A phenylalanine on a helix, flanked by small hydrophobic side chains and ringed by charges, marks this site on a response regulator transcription factor from Gulosibacter. The binder is a nanobody. All structures here are computed rather than measured, so read every effect on binding as a prediction.

Target: MARIDVVIADQHHLVRAGFSLILQSLDGVNVAEADSVDGAVELVAKHRPRLVLISVKLGERSGFELTRRIRQLGEPQPRILIMVGSRDGDVAELVTRSGADGTVAKYATPEEIVASVRGAVAA

Starting nanobody: DVQLVESGGGVVQPGGSLRLSCVASGYIDGNMLMGWYRQAPGKEREKVAHIFDEDFTFYADSAKGRFTISRDESKNTVYLQMNSLRPEDTAAYYCRALDLITDDSYWGQGTLVTVSS

Predicted complex (target, then binder):
Amino acid sequence: MARIDVVIADQHHLVRAGFSLILQSLDGVNVAEADSVDGAVELVAKHRPRLVLISVKLGERSGFELTRRIRQLGEPQPRILIMVGSRDGDVAELVTRSGADGTVAKYATPEEIVASVRGAVAA
Amino acid sequence: DVQLVESGGGVVQPGGSLRLSCVASGYIDGNMLMGWYRQAPGKEREKVAHIFDEDFTFYADSAKGRFTISRDESKNTVYLQMNSLRPEDTAAYYCRALDLITDDSYWGQGTLVTVSS
Repeated sequence: MARIDVVIADQHHLVRAGFSLILQSLDGVNVAEADSVDGAVELVAKHRPRLVLISVKLGERSGFELTRRIRQLGEPQPRILIMVGSRDGDVAELVTRSGADGTVAKYATPEEIVASVRGAVAA
Repeated sequence: DVQLVESGGGVVQPGGSLRLSCVASGYIDGNMLMGWYRQAPGKEREKVAHIFDEDFTFYADSAKGRFTISRDESKNTVYLQMNSLRPEDTAAYYCRALDLITDDSYWGQGTLVTVSS
């Protein structure tokens, strides 16, 4: 693995598959998927991806808990985007307080998803 | 649809305490950001506290150290424990639920808190 590694943490297979399909269309992007907080932490610790996409919920546990746990792993740190549908300013504040770097629309167009990934990785 | 009903407001002396409750009907799933807002006469509505879960809460500077937000999912209820109340805490307090996925937002009708010396 010499290029961008992305971890997608969402409990819904179709959401993960949709994001994975779009991201894998980018040359050399390797994507791993997790459906739980613990599984996602293991993948991030092992692979040290440049980007993690996190749903607000992962079963009974919180995507914000996952964000906190990733930030506790030390360097190198990934960019973290929370997958949300809301554009309300209170959501932006929650995301900032959780230690994430921003949001991505959960049902965004392929172009929007690619743009978000490229922006997060380039930074 | 979600309906929110606040209770627990009243008149209290400075230094006193009140506990506000917000009961949700129509059940709020795990995607809801819950919050308390307040609006004093002649002022804009302002954020007081938000909770998504026990791993993430937010307090406005005016509430830190005095107010505690909590959530009991088994009762579909959000609480605001207000301690060391001051006259400037006098306001109508509103509960809000915001769905982080759909962007749907629901407001309660408010409960009045009066802190008078």

Numbering is sequential along each chain and follows no antibody scheme. Mutated residues always belong to the binder, and their contact partners to the target. Each variant is compared with the reference, the best design so far.

## Variant 1

What does D29S/N31F/D53N do? In CDR1, D29 has no steady partner and N31 grazes target V56 and K57; CDR2's D53 hydrogen-bonds to S62.

Prediction: The variant is a better predicted binder and becomes the reference. F31 lies against target V56, K57, R61 and S62, while S29 and N53 make no lasting contact. Covering this loop plausibly outweighs the lost hydrogen bond, though no mutation is isolated.

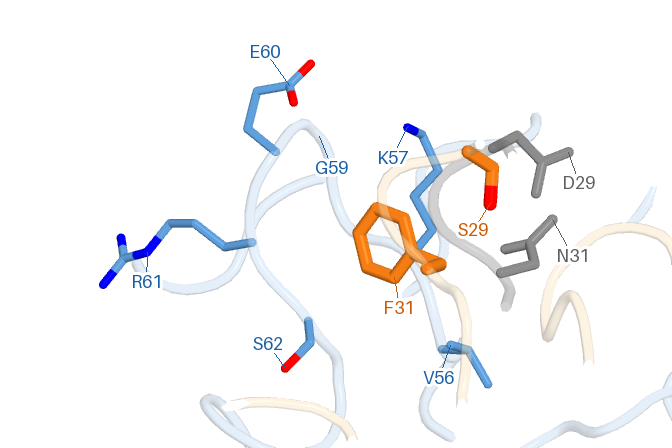
N31F and D29S with target V56, K57, R61 and S62; old side chains are gray, new ones orange and target residues blue. Here and below, any dashes link polar atoms that lie close in one sampled model; a bond that most other predictions lack is treated as absent in the text.

## Variant 2

How does L33F/L100R fare? L33 in CDR1 touches target D90 and L94, and L100 in CDR3 touches V56 and F64.

Prediction: Predicted binding is much weaker, with no reliable pose. Arginine probably suits the hydrophobic patch poorly, and F33 may add crowding.

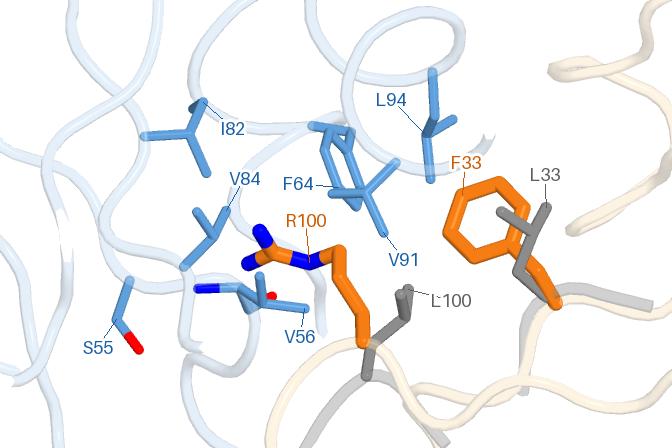
L100R and L33F overlaid on the reference pose, near target V56, F64, V91 and L94.

## Variant 3

What follows from N53D/F58V/L98F? N53 is unengaged, CDR2's F58 meets target E93, L94 and R97, and CDR3's L98 meets D88.

Prediction: This is a poorer predicted binder. V58 loses target L94, F98 adds V91, and binder L100 leaves F64. Lost hydrophobic contact may contribute in this pose.

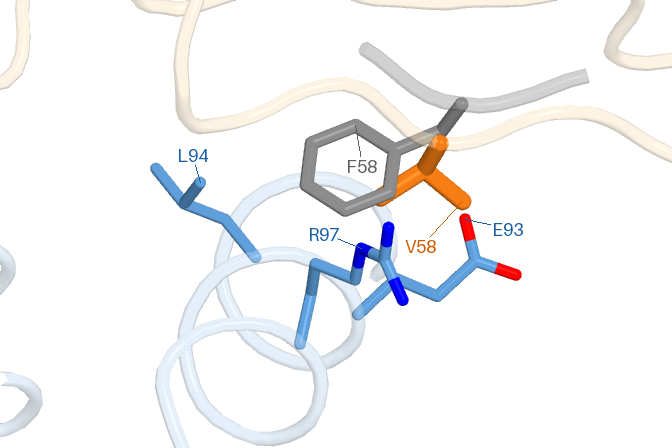
F58V beside target E93, L94 and R97.

## Variant 4

What happens with F31D/F58V? F31 covers the target loop from V56 to S62, and F58 rests on E93, L94 and R97.

Prediction: A much weaker binder is expected. D31 keeps only K57, and V58 only E93. A short, charged aspartate probably cannot replace the ring's broad surface.

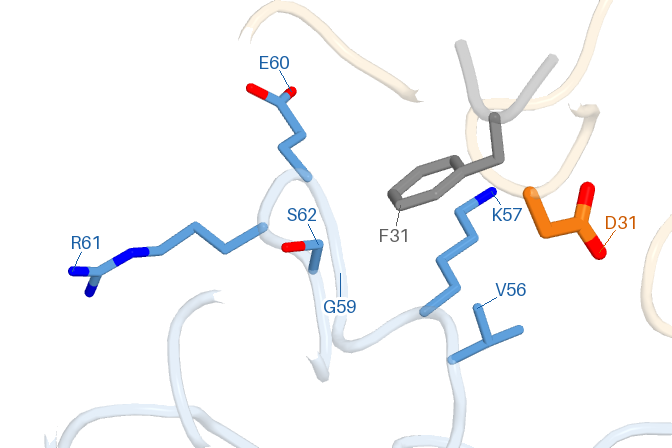
F31D beside target V56, K57, R61 and S62.

## Variant 5

What about F31W/F52Y/R96F? F31 covers the loop, CDR2's F52 touches target S62, F64 and L94, and CDR3's R96 forms salt bridges with D88 and D90.

Prediction: The set is predicted to be very harmful, and no dependable complex emerges. Lost charge pairing or bulkier rings could be responsible.

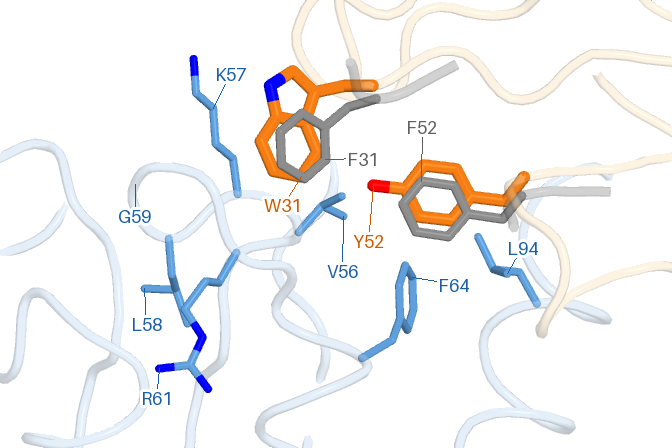
F31W and F52Y with target V56, K57, F64 and L94.

## Variant 6

How does L33R/F56Q compare? L33 contacts target D90 and L94; CDR2's F56 sits among F64, R68, L94 and S98.

Prediction: It is a far poorer predicted binder, with uncertain placement. Both mutations bring polar groups toward target L94, which probably prefers nonpolar neighbors.

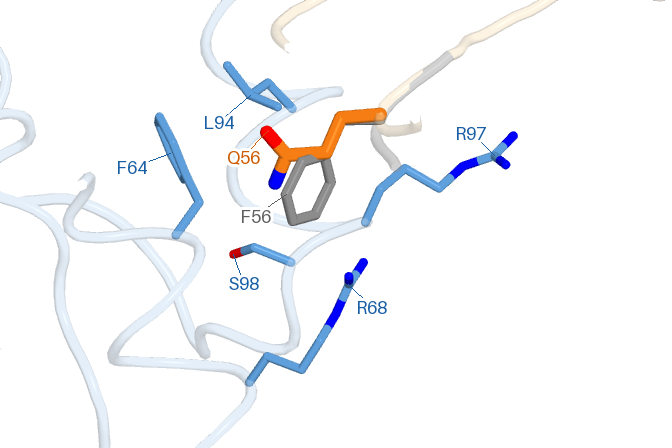
F56Q overlaid on the reference pose, near target F64, R68, L94 and S98.

## Variant 7

What is the effect of F31M/R96F? F31 lies along the target loop, and R96 pairs with D88 and D90.

Prediction: Predicted binding is far weaker, and the pose is unresolved. R96F recurs from variant 5, casting suspicion on the lost salt bridges, though position 31 changes both times.

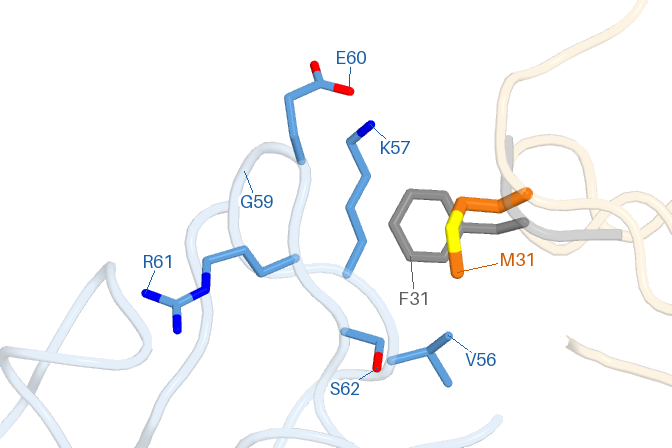
F31M overlaid on the reference pose, near target V56, K57, R61 and S62.

## Variant 8

Where does F52I/I101K/D103T lead? F52 touches target S62, F64 and L94. In CDR3, I101 touches K57 and hydrogen-bonds through its backbone to K106, while D103 engages G85 and S86.

Prediction: The variant is expected to be a much weaker binder and cannot be placed reliably. Target lysines may repel K101, and I52 may cover F64 less well.

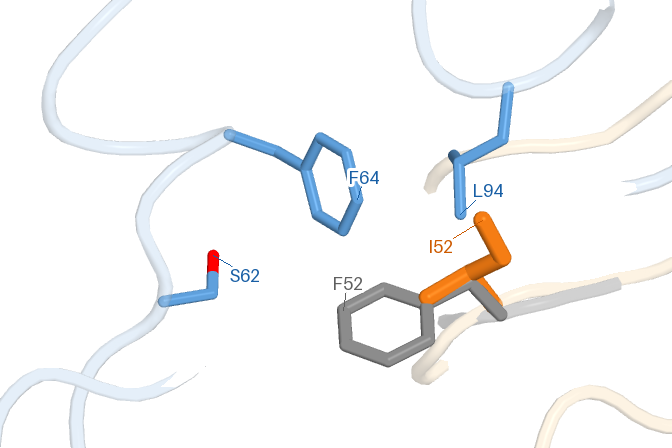
F52I overlaid on the reference pose, near target S62, F64 and L94.

## Variant 9

What comes of F31Y/F52W/D55Y? F31 covers the loop, F52 reaches target F64, and the backbone of CDR2's D55 hydrogen-bonds to R68.

Prediction: These mutations are predicted to be very harmful. With no trustworthy pose, crowding by the larger rings is only a guess.

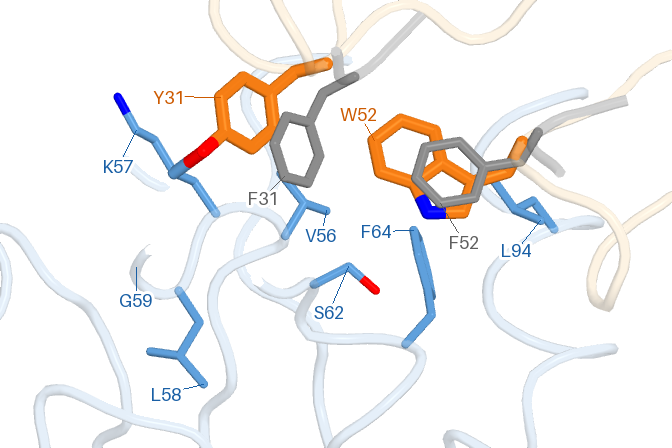
F31Y and F52W with target V56, K57, S62 and F64.

## Variant 10

How does F56D/F58Y do? F56 contacts target F64, R68, L94 and S98; F58 contacts E93, L94 and R97.

Prediction: Predicted binding is much weaker. D56 forms a salt bridge with R68 but loses F64 and S98, and Y58 retains only E93. The new charge pair apparently cannot repay the lost packing.

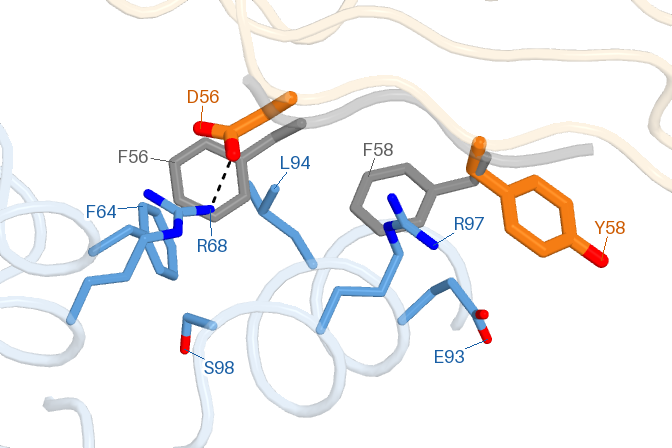
F56D and F58Y with target F64, R68, E93 and L94.

## Variant 11

What does L98F/T102V change? In CDR3, L98 touches target D88, and T102 has no steady partner.

Prediction: The variant is expected to be a stronger binder and becomes the reference. F98 spans target S86, D88 and V91, and binder L33 and L100 also reach V91. Fuller coverage there may help; contacts do not explain any contribution from V102, which stays unengaged.

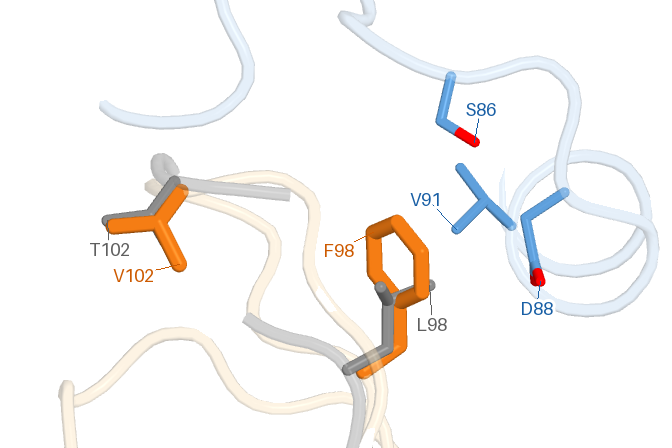
L98F and T102V with target S86, D88 and V91.

## Variant 12

What happens with F31Q/D55E/T57Y? F31 covers the loop, D55's backbone bonds to target R68, and CDR2's T57 brushes R97.

Prediction: This is a much poorer predicted binder, lacking a dependable pose. Losing the ring at 31 is one plausible cause.

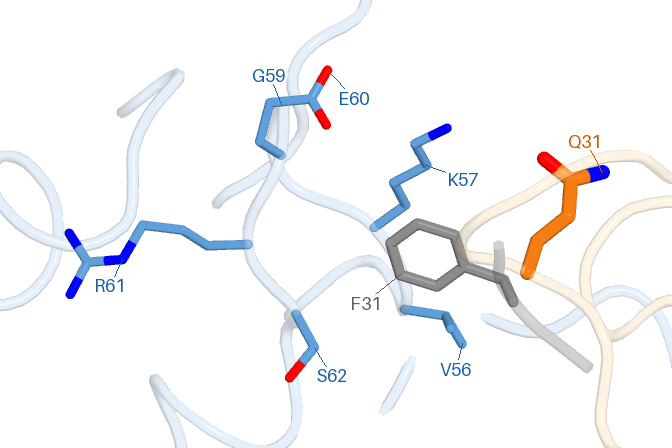
F31Q with target V56, K57, R61 and S62.

## Variant 13

How does F58L/D103N fare? F58 touches target E93 and R97; D103 hydrogen-bonds to the G85 backbone and forms a salt bridge with K106.

Prediction: The pair is predicted to be very harmful, leaving the placement uncertain. Neutral asparagine cannot keep the salt bridge, though L58 may share the blame.

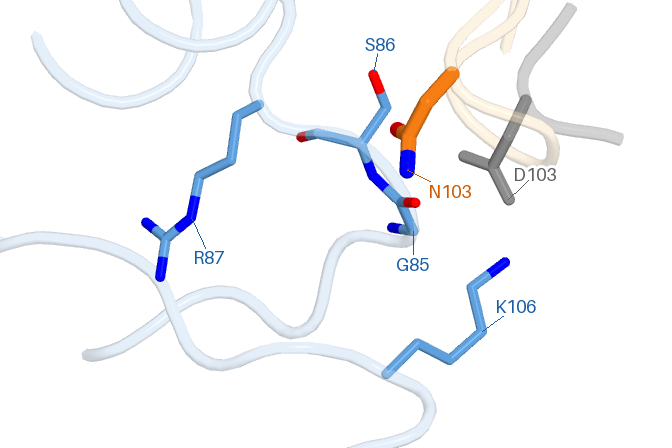
D103N overlaid on the reference pose, near target G85, S86, R87 and K106.

## Variant 14

What about M32Y/F98L? CDR1's M32 has no steady partner, while F98 spans target S86, D88 and V91.

Prediction: Predicted binding is weaker. L98 keeps D88 and V91 but loses S86, and Y32 stays unengaged. This fits a preference for a ring at 98, although Y32 could act indirectly.

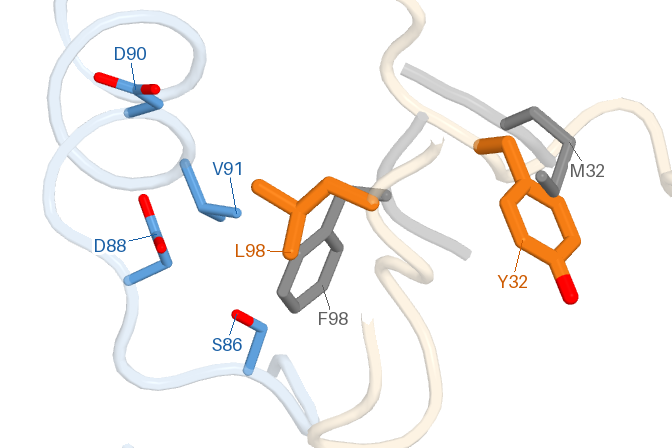
F98L and M32Y with target S86, D88, D90 and V91.

## Variant 15

What follows from D55K/R96I? D55's backbone bonds to target R68, and R96 pairs with D88 and D90.

Prediction: A far weaker binder is expected, with no convincing pose. Isoleucine cannot pair with the aspartates, and target R68 may repel K55.

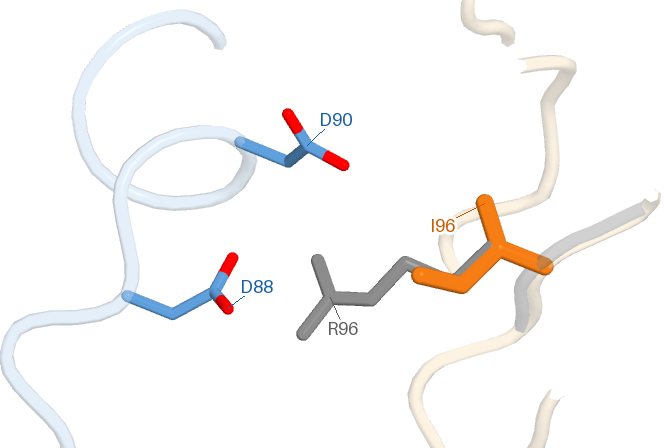
R96I overlaid on the reference pose, near target D88 and D90.

## Variant 16

What does N53D/F58V do? N53 has no steady partner, and F58 touches target E93 and R97.

Prediction: The pair is predicted to be helpful and is carried forward. The pose shifts: V58 meets target L94 and R97, binder H50 gains L94, and D53 grazes R68. This sequence differs from variant 3 only by T102V, so that mutation matters here, perhaps by shaping CDR3.

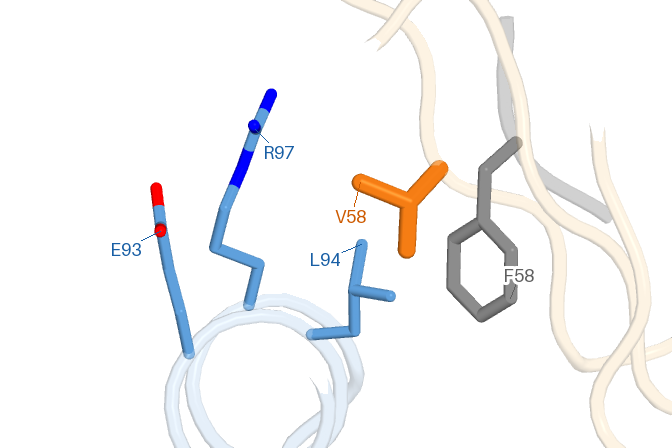
F58V with target E93, L94 and R97.

## Variant 17

How does F56L/V58S/F98Y compare? F56 touches target F64, L94 and S98; V58 touches L94 and R97; F98 touches D88, D90 and V91.

Prediction: It is a much poorer predicted binder. L56 keeps its partners and adds R97, while S58 and Y98 hydrogen-bond to E93 and S86, respectively. Those bonds apparently cannot offset lost packing on L94 and the broken salt bridge between binder D55 and target R68.

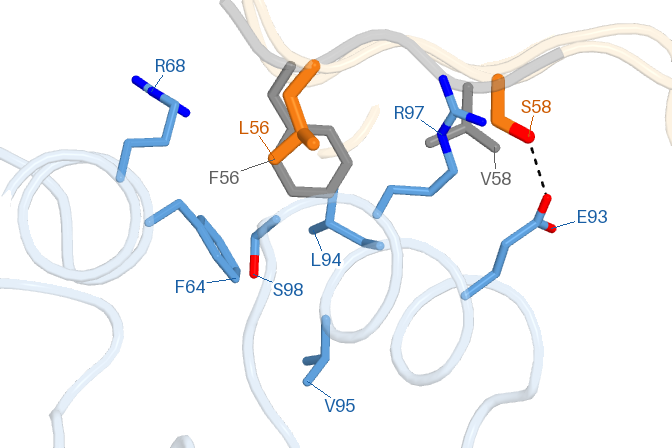
F56L and V58S with target F64, E93, L94 and R97.

## What this target wants

Variant 16 is the best design overall. It carries D29S/N31F/F58V/L98F/T102V and is a far better predicted binder than the start, with a confidently modelled interface.

Final nanobody: DVQLVESGGGVVQPGGSLRLSCVASGYISGFMLMGWYRQAPGKEREKVAHIFDEDFTVYADSAKGRFTISRDESKNTVYLQMNSLRPEDTAAYYCRAFDLIVDDSYWGQGTLVTVSS

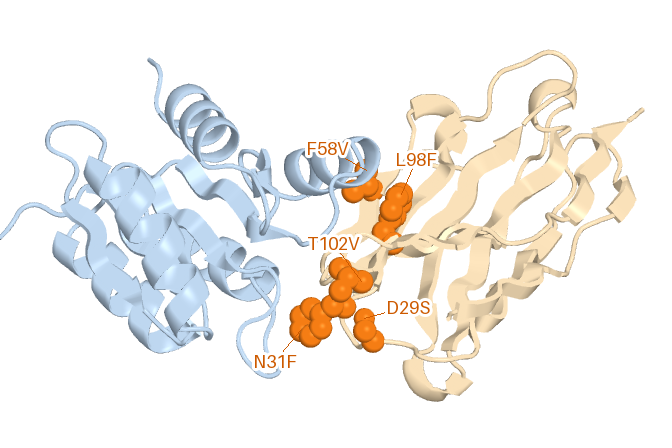
The final complex, with the target pale blue, the binder pale orange and side chains that differ from the start as orange spheres.

The predictions favor hydrophobic cover for target F64, V91 and L94, supplied by binder L33, F52, F56, F98 and L100, with F31 along the target loop from V56 to S62. Binder position 58 takes phenylalanine or, alongside D53 and V102, valine.

Around that core, they favor complementary charges: binder R96 against target D88 and D90, framework K47 against D90 and E93, and D55 against R68. Binder D103 adds a hydrogen bond to the target backbone.

They disfavor polar or charged replacements at binder positions 31, 33, 56 and 100, larger rings at 31 and 52, and removal of R96. Because these mutations come in groups, the overall pattern is firmer than the verdict on any single position.